How does an antibody get a grip on a surface made mostly of loops and crowded with charges? That is the problem at this site on GroES, the bacterial co-chaperonin. Acidic and basic side chains lie side by side, with nonpolar groups scattered among them. Water suits such a surface well, so a binder has to make up for the water it displaces.

The target sequence is: MKIRPLHDRVIVRRMEEEKTSSGGIVIPDTAAEKPIRGEVVAVGNGKILESGEVRALDVKVGDKVLFGKYSGTDVKVESEELLVMREDDIMAVLEG

The binder is an antibody Fv, a pair of heavy and light variable domains, and it starts as: VH: QITLKESGPTLVKPTQTLTLTCTFSGFSLSDDGIIVSWIRQPPGKALEWLASILLKNKKVYNPSLKSRLTVTKDTSKNQVVLTMTNMDPVDTATYYCARVEWGNFAYWGQGTLVTVSS VL: DIQMTQSPSSLSTSVGDRVTITCRASQDVIDWFAWYQQKPGKAPKLLIYDADSLQSGVASRFSGSGSGTDFTFTISSLQPEDVATYFCQQNTKTPDTFGQGTKLEIK

Computed backbone of the complex, before any changes:
Amino acid sequence: MKIRPLHDRVIVRRMEEEKTSSGGIVIPDTAAEKPIRGEVVAVGNGKILESGEVRALDVKVGDKVLFGKYSGTDVKVESEELLVMREDDIMAVLEG
Amino acid sequence: QITLKESGPTLVKPTQTLTLTCTFSGFSLSDDGIIVSWIRQPPGKALEWLASILLKNKKVYNPSLKSRLTVTKDTSKNQVVLTMTNMDPVDTATYYCARVEWGNFAYWGQGTLVTVSS
Amino acid sequence: DIQMTQSPSSLSTSVGDRVTITCRASQDVIDWFAWYQQKPGKAPKLLIYDADSLQSGVASRFSGSGSGTDFTFTISSLQPEDVATYFCQQNTKTPDTFGQGTKLEIK
């Protein structure tokens, strides 16, 4: 069974974190919220604008992303724990 | 220099609503990046996280208590307010507010003991 | 919810001794793990964050280690002012959860 997110929703697999932020990204430890890494596994068809047009999302399957600890809703799909969140919950896409 | 102080009633009766206020000095709630949490500790027991006000006024609640909790902030008074409905004797605890840094409770208020009894 | 189990629940030892307290999380919390000190009638004080990072203003005799599910807190040489309850916290998954505490006393 597969899950398909609607509109501006995104399905994210939370990545296993390394002890340190080894991707070359340094966030001060005085920041209030600690970012979590994940991988996008599914994306919705896009955000429906007030005009009725659909804007494609700015993330794609396979993207590595940062999001907040309190972002998203837990869902379980065939024994795998995943997160459903909106595009706006994603802070950044890690490139490289 | 950063201080937090809880205030409110120390005795409430079962079924009443508890309202606690956390007042801050040394920083402003209007500053970006401020996260404030409420935590309680029943006498002799483990701490329990209740609620947080996050960036952009997003509120998160402990799922086990979500229907009973409301947290709000008043930046003009530099205060955060916790409301907890339908108090029960098992809710007797010391209630703390705390400022979050890097996901940790780095600054705490002194705490206020709230006793729930007839 | 992620359960945090501390061991031992209490400990009595001598000034100058090495103190070790362990905490086990019921799920992998990576290294998003903190240790707090709480003296009677006082608010908790953050000592260690991210499993092994010392909070500013905290004495160097305190240290932490571990990752995943098993974490250790150490006082290298116990001082009289270290009499307190110590407890762990995970902040990986909501709700944040805390260990039940380890009460440390001096013989």
């Amino acid at each position: 069974m597969k899950i398909r997110p609607l509109h501006d929703r995104v399905i994210v697999r939370r990545m296993e974190e390394e002890k340190t932020s080894s991707g070359g990204i340094v966030i001060p430890d005085t920041a209030a919220e600690k970012p979590i890494r994940g991988e996008v596994v599914a994306v919705g068809n896009g955000k429906i604008l007030e005009s009725g047009e659909v804007r494609a999302l700015d993330v794609k399957v396979g993207d590595k992303v940062l999001f907040g600890k309190y972002s998203g809703t837990d869902v379980k799909v065939e024994s795998e724990e995943l997160l459903v969140m909106r595009e706006d919950d994603i802070m950044a896409v890690l490139e490289g | 220099q950063i201080t937090l102080k809880e205030s409110g009633p120390t005795l409430v009766k079962p079924t009443q609503t508890l309202t606690l206020t956390c007042t801050f000095s040394g920083f402003s709630l209007s500053d970006d990046g401020i996260i404030v949490s409420w935590i309680r500790q029943p006498p002799g027991k483990a701490l329990e996280w209740l609620a947080s006000i996050l960036l952009k006024n997003k509120k998160v609640y402990n799922p086990s208590l979500k229907s009973r909790l409301t947290v709000t902030k008043d930046t003009s008074k530099n205060q955060v307010v916790l409301t907890m409905t339908n108090m029960d004797p098992v809710d007797t605890a010391t209630y703390y507010c705390a400022r979050v840094e890097w996901g940790n409770f780095a600054y705490w208020g002194q705490g206020t003991l709230v006793t729930v009894s007839s | 919810d992620i359960q945090m189990t501390q061991s031992p629940s209490s400990l009595s030892t001598s000034v100058g001794d090495r103190v070790t307290i362990t905490c086990r999380a019921s799920q992998d919390v990576i290294d998003w793990f903190a240790w707090y000190q709480q003296k009677p009638g006082k608010a908790p004080k953050l000592l260690i964050y991210d499993a092994d990072s010392l909070q500013s203003g905290v004495a160097s005799r305190f240290s932490g280690s571990g990752s995943g599910t098993d974490f250790t807190f150490t006082i290298s040489s116990l001082q009289p002012e270290d009499v307190a309850t110590y407890f762990c916290q995970q902040n990986t998954k909501t709700p944040d959860t805390f260990g039940q505490g380890t009460k440390l006393e001096i013989k």

Residues are numbered sequentially along each chain. Binder residues are marked heavy or light, and all others belong to GroES. Each round makes one mutation in the working design, the best variant so far, and is judged against it. Every structure and outcome here is computed, and none has been checked in the lab.

Round 1 makes light Asp52Asn, in CDR-L2, and the ranking stays about the same. The mutation removes a negative charge while keeping the side chain's shape. Neither version can be placed reliably on GroES, so there are no contacts to interpret, and the starting sequence remains the working design.

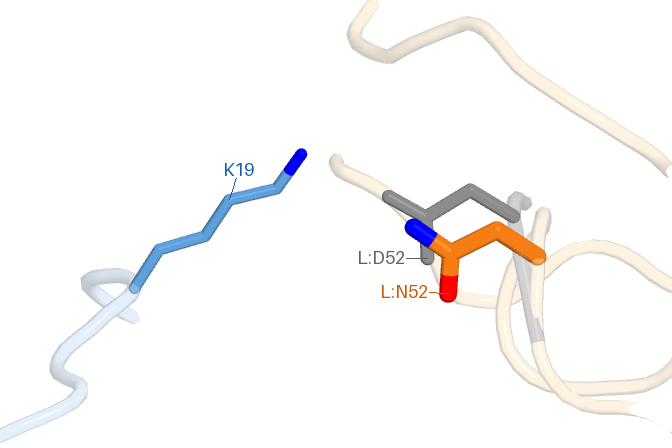
Light Asp52Asn near Lys19, with the old side chain in gray, the new one in orange and the target in blue. The close-ups each come from a single predicted structure, whose polar contacts are dashed; the text goes by what most predictions agree on, which may be fewer bonds.

Round 2 tries heavy Gly33Arg, in CDR-H1, with no real change in predicted binding. A long, positive side chain appears where there was none, but how the antibody sits on the target is still uncertain. The glycine stays.

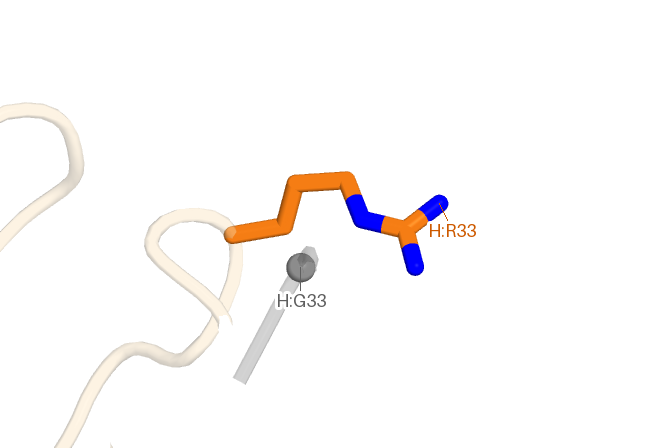
Heavy Gly33Arg, with no target residue close enough to be drawn.

In round 3, light Thr94Ser, in CDR-L3, ranks about level with the working design. Serine keeps the hydroxyl and gives up a methyl group. This small change leaves the binding mode unresolved and is not kept.

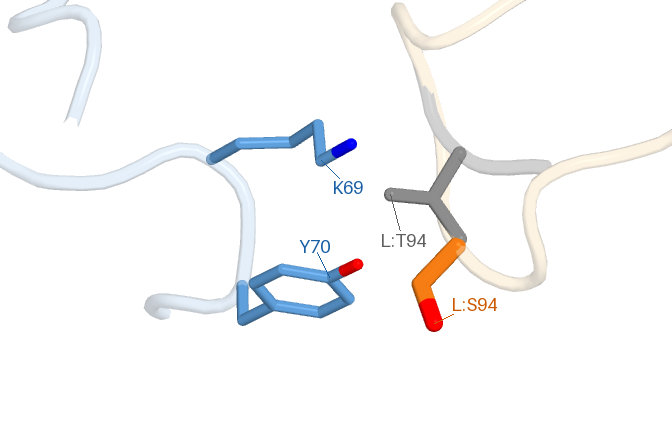
Light Thr94Ser beside Lys69 and Tyr70.

Round 4 makes heavy Gly33Tyr, which is predicted to impair binding. A bulky ring may be awkward in this part of CDR-H1, although arginine, also large, makes little difference. Without a dependable structure for either version, the cause remains open, and the mutation is dropped.

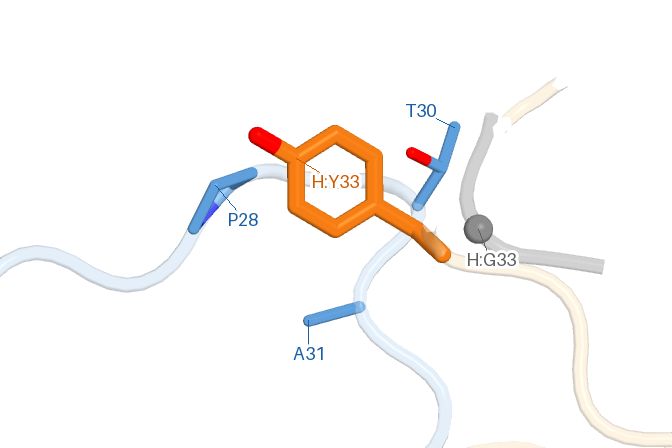
Heavy Gly33Tyr with Pro28, Thr30 and Ala31.

Round 5 makes light Ile30Tyr, in CDR-L1, which is predicted to improve binding. The antibody now takes up a credible position, with the tyrosine lying against Arg14, Glu16 and Glu17. Tyrosine plausibly suits this charged patch better than isoleucine because its ring can cover the carbon stems of those side chains while its hydroxyl tolerates their polar surroundings. The mutation joins the working design.

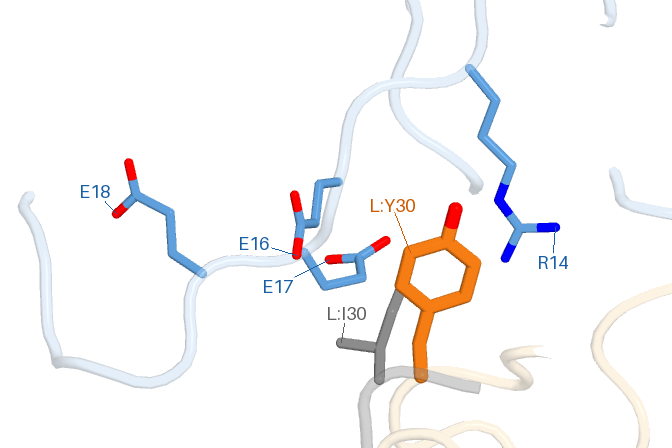
Light Ile30Tyr among Arg14, Glu16, Glu17 and Glu18.

Round 6 repeats heavy Gly33Tyr on this new background, and it ranks far lower. The glycine only grazes Ala32, yet with tyrosine there the complex loses its defined arrangement. The ring may crowd the target loop, or CDR-H1 may need a backbone shape that comes easily to glycine. Arginine was tried only before there was a clear fit to disturb, so its neutral result says little about the room available here.

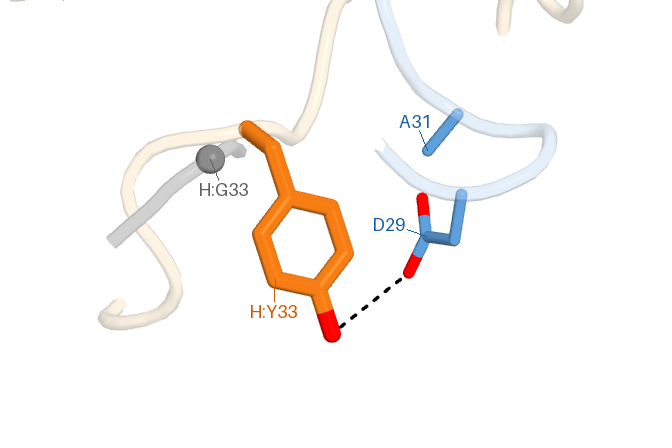
Heavy Gly33Tyr with Asp29 and Ala31.

Light Trp32Val, the CDR-L1 mutation of round 7, leaves predicted binding essentially unchanged. Tryptophan spreads across Lys34, Pro35, Ile36 and Lys69, whereas valine just brushes Arg14 and Lys34. Meanwhile light Asp31 gains a salt bridge to Lys19, and light Asp50 comes up against Lys34. These gains may offset the loss of the ring. The working design is left as it is.

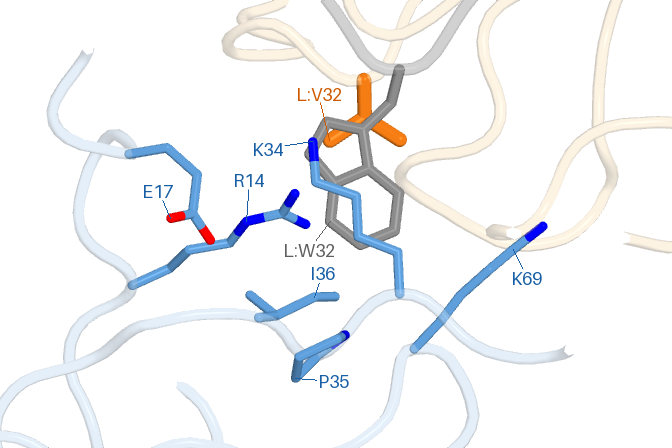
Light Trp32Val with Arg14, Lys34, Pro35, Ile36 and Lys69.

Round 8 brings light Lys93His, in CDR-L3, and a steep fall in rank. The lysine forms a salt bridge with Asp74, while the histidine variant has no trustworthy placement. Histidine is shorter and mostly uncharged at neutral pH, so it probably lacks both the reach and the charge to serve that aspartate. The lysine stays.

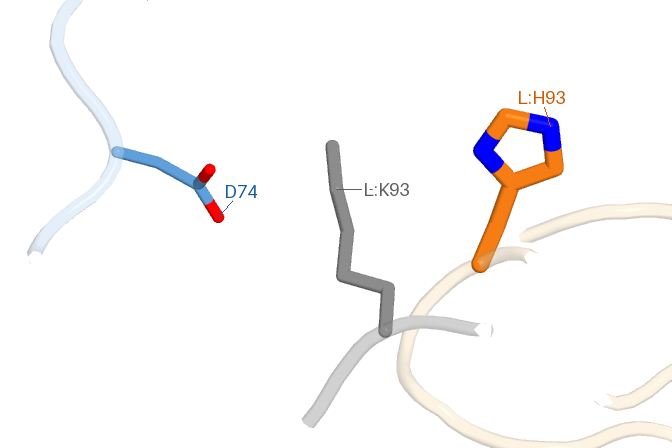
Light Lys93His next to Asp74.

In round 9, heavy Lys58Phe, in CDR-H2, is predicted to impair binding severely. This lysine pairs with Asp89, and with phenylalanine the antibody's orientation becomes uncertain. A likely reason is that a nonpolar ring offers neither charge nor hydrogen bonds to the polar groups facing it. The mutation is discarded.

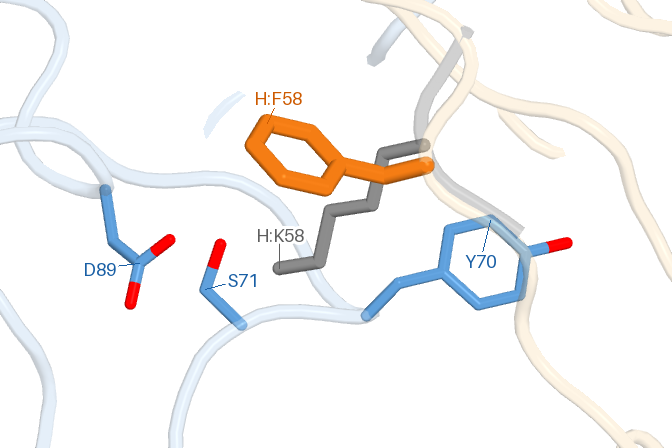
Heavy Lys58Phe laid onto the earlier design's pose, with Tyr70, Ser71 and Asp89.

Round 10 tests heavy Ile35Gln, in CDR-H1, and the variant ranks much lower. Isoleucine rests against Ala32 and Glu33, but no convincing complex emerges with glutamine. The branched hydrocarbon may give the target loop a firm ledge, whereas a flexible amide would need hydrogen-bond partners to justify its burial. Isoleucine is retained.

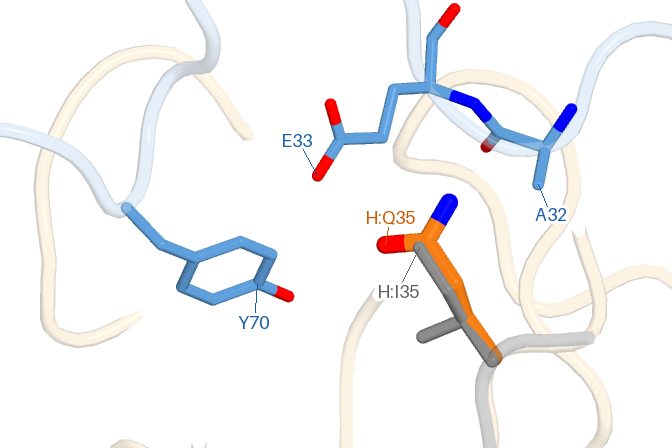
Heavy Ile35Gln laid onto the earlier design's pose, with Ala32, Glu33 and Tyr70.

With heavy Leu54Arg, in CDR-H2, round 11 ends in a near tie. Leucine leans on Tyr70, and arginine keeps that contact while adding a salt bridge to Glu33. The new pairing may only just repay the cost of ordering a long side chain and stripping water from the charges. The working design keeps leucine.

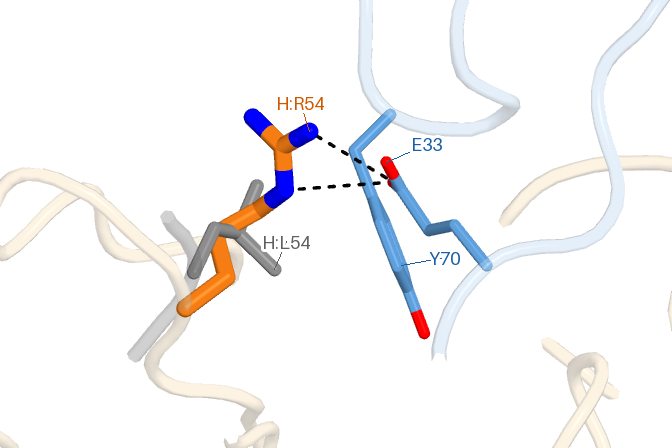
Heavy Leu54Arg with Glu33 and Tyr70.

Round 12 makes heavy Trp102Asn, in CDR-H3, and is predicted to impair binding greatly. The tryptophan nestles among Ile27, Pro28, Asp29, Ala31, Lys34 and Pro35, while its backbone hydrogen-bonds to the backbone of Ala31 and Ala32. The asparagine variant cannot be positioned with confidence. Asparagine could in principle make the same backbone bonds, which suggests that the broad indole ring is what holds the loops together. Tryptophan stays.

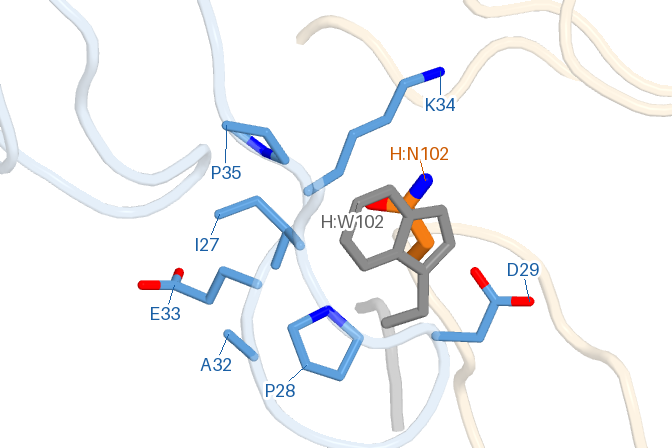
Heavy Trp102Asn with Ile27, Pro28, Asp29 and the stretch from Ala32 to Pro35.

In round 13, light Thr94Leu makes little difference to the ranking. Threonine sits at the fringe of Lys69 and Tyr70, and leucine makes fuller contact with Tyr70. That contact brings no evident benefit, and serine was also neutral on the starting background, so the position appears tolerant. The mutation is not carried forward.

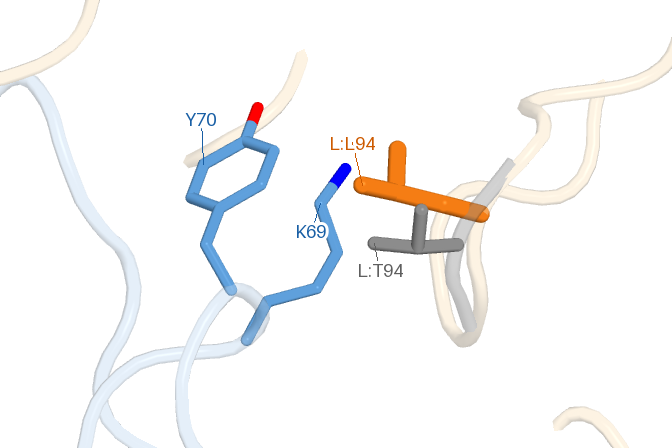
Light Thr94Leu beside Lys69 and Tyr70.

Round 14 tries light Trp32Phe, and it ranks higher. Phenylalanine keeps the tryptophan's contacts with Lys34 and Ile36, gives up Pro35 and Lys69, and picks up Glu17. Elsewhere, heavy Trp102 now reaches Glu33, and light Asp50 meets Lys34. Set beside the valine result, this suggests a matter of size: both smaller residues let light Asp50 approach Lys34, but only phenylalanine still covers Ile36. It enters the working design alongside light Ile30Tyr.

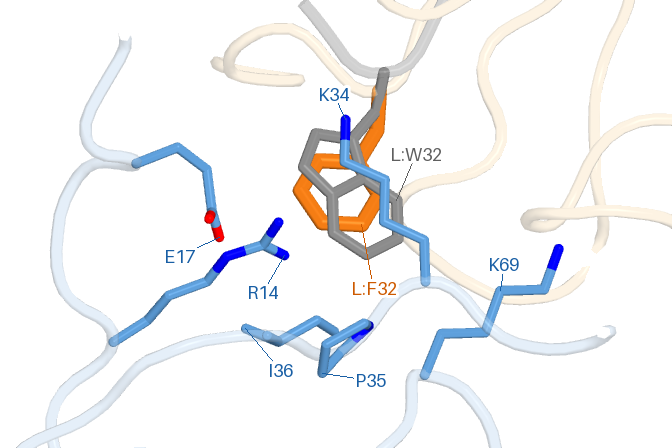
Light Trp32Phe with Glu17, Lys34, Pro35, Ile36 and Lys69.

In round 15, heavy Gly103Asn, in CDR-H3, is predicted to improve binding. Glycine makes a main-chain hydrogen bond with Ala32. Asparagine preserves it, adds a hydrogen bond to the backbone of Lys34, and settles against Lys34 and Lys69. Heavy Trp102 loses its contact with Glu33, apparently an affordable price. Loops often leave backbone groups unpaired, and a short amide seems well suited to satisfying one here. The mutation is kept.

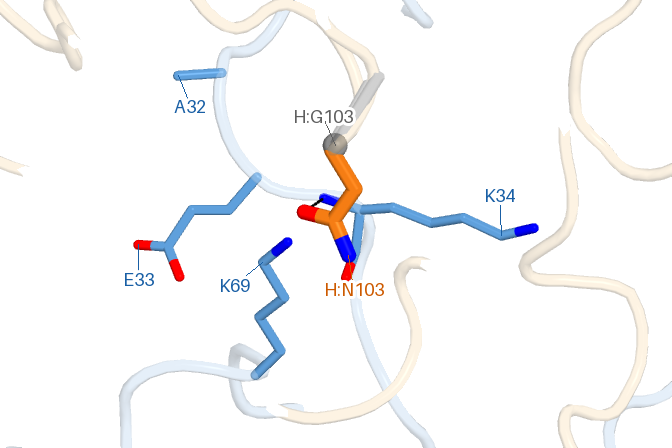
Heavy Gly103Asn with Ala32, Glu33, Lys34 and Lys69.

Round 16 makes heavy Glu101Leu, also in CDR-H3, and predicted binding holds about steady. Glutamate lies against Thr30, while leucine only skims Thr30, Ala31 and Ala32. The negative charge seems dispensable, yet a nonpolar replacement finds little to cover. The glutamate stays.

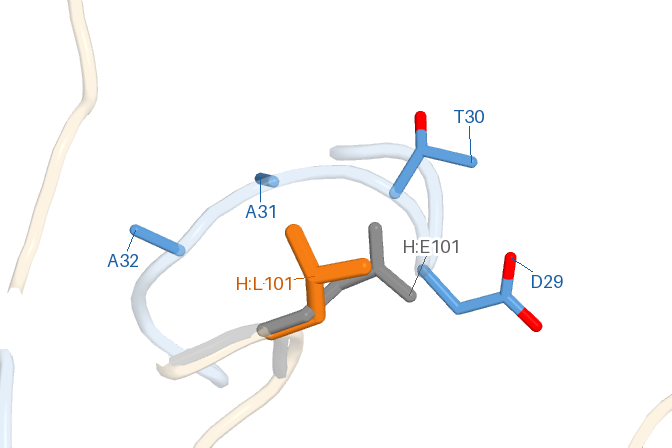
Heavy Glu101Leu with Asp29, Thr30, Ala31 and Ala32.

The best design overall combines light Ile30Tyr/Trp32Phe with heavy Gly103Asn. It ranks far higher than the start, though confidence in its predicted interface is only moderate.

Its sequence is: VH: QITLKESGPTLVKPTQTLTLTCTFSGFSLSDDGIIVSWIRQPPGKALEWLASILLKNKKVYNPSLKSRLTVTKDTSKNQVVLTMTNMDPVDTATYYCARVEWNNFAYWGQGTLVTVSS VL: DIQMTQSPSSLSTSVGDRVTITCRASQDVYDFFAWYQQKPGKAPKLLIYDADSLQSGVASRFSGSGSGTDFTFTISSLQPEDVATYFCQQNTKTPDTFGQGTKLEIK

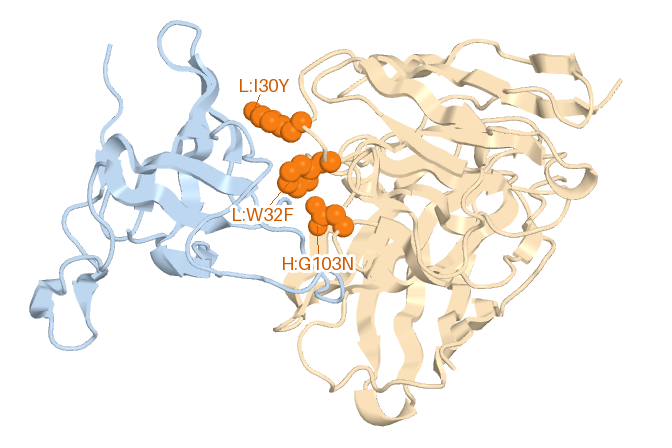
The whole final complex, with GroES in pale blue, the binder in pale orange and the side chains that differ from the start as orange spheres.

What does this site want from a binder? The predictions favor a CDR-H3 that grips the loop from Ile27 to Pro35 by both shape and backbone hydrogen bonds, with a large aromatic at heavy 102 and a short amide at heavy 103, supported by a branched nonpolar residue at heavy 35. On the light chain they favor rings matched to their surroundings: tyrosine at light 30 against Arg14 and Glu16, and phenylalanine, ahead of tryptophan or valine, at light 32 over Lys34 and Ile36.

Around these, the predictions favor polar partners for the target's polar groups. In the final model, light Lys93 pairs with Asp74. Heavy Lys58 hydrogen-bonds to the backbone of Tyr70 in place of its earlier salt bridge to Asp89, so its exact partner is less certain than the preference for lysine over phenylalanine. Light Asp31 and light Asp50 pair with Lys34, and light Asp96 with Lys69, although no round tests those aspartates.

The changes to avoid, by these predictions, are tyrosine at heavy 33, a polar amide at heavy 35 or heavy 102, and an uncharged ring in place of the lysine at heavy 58 or light 93. Heavy 54, heavy 101 and light 94 look more forgiving, but the added salt bridge and extra nonpolar surface tried at those positions bring no expected gain in binding.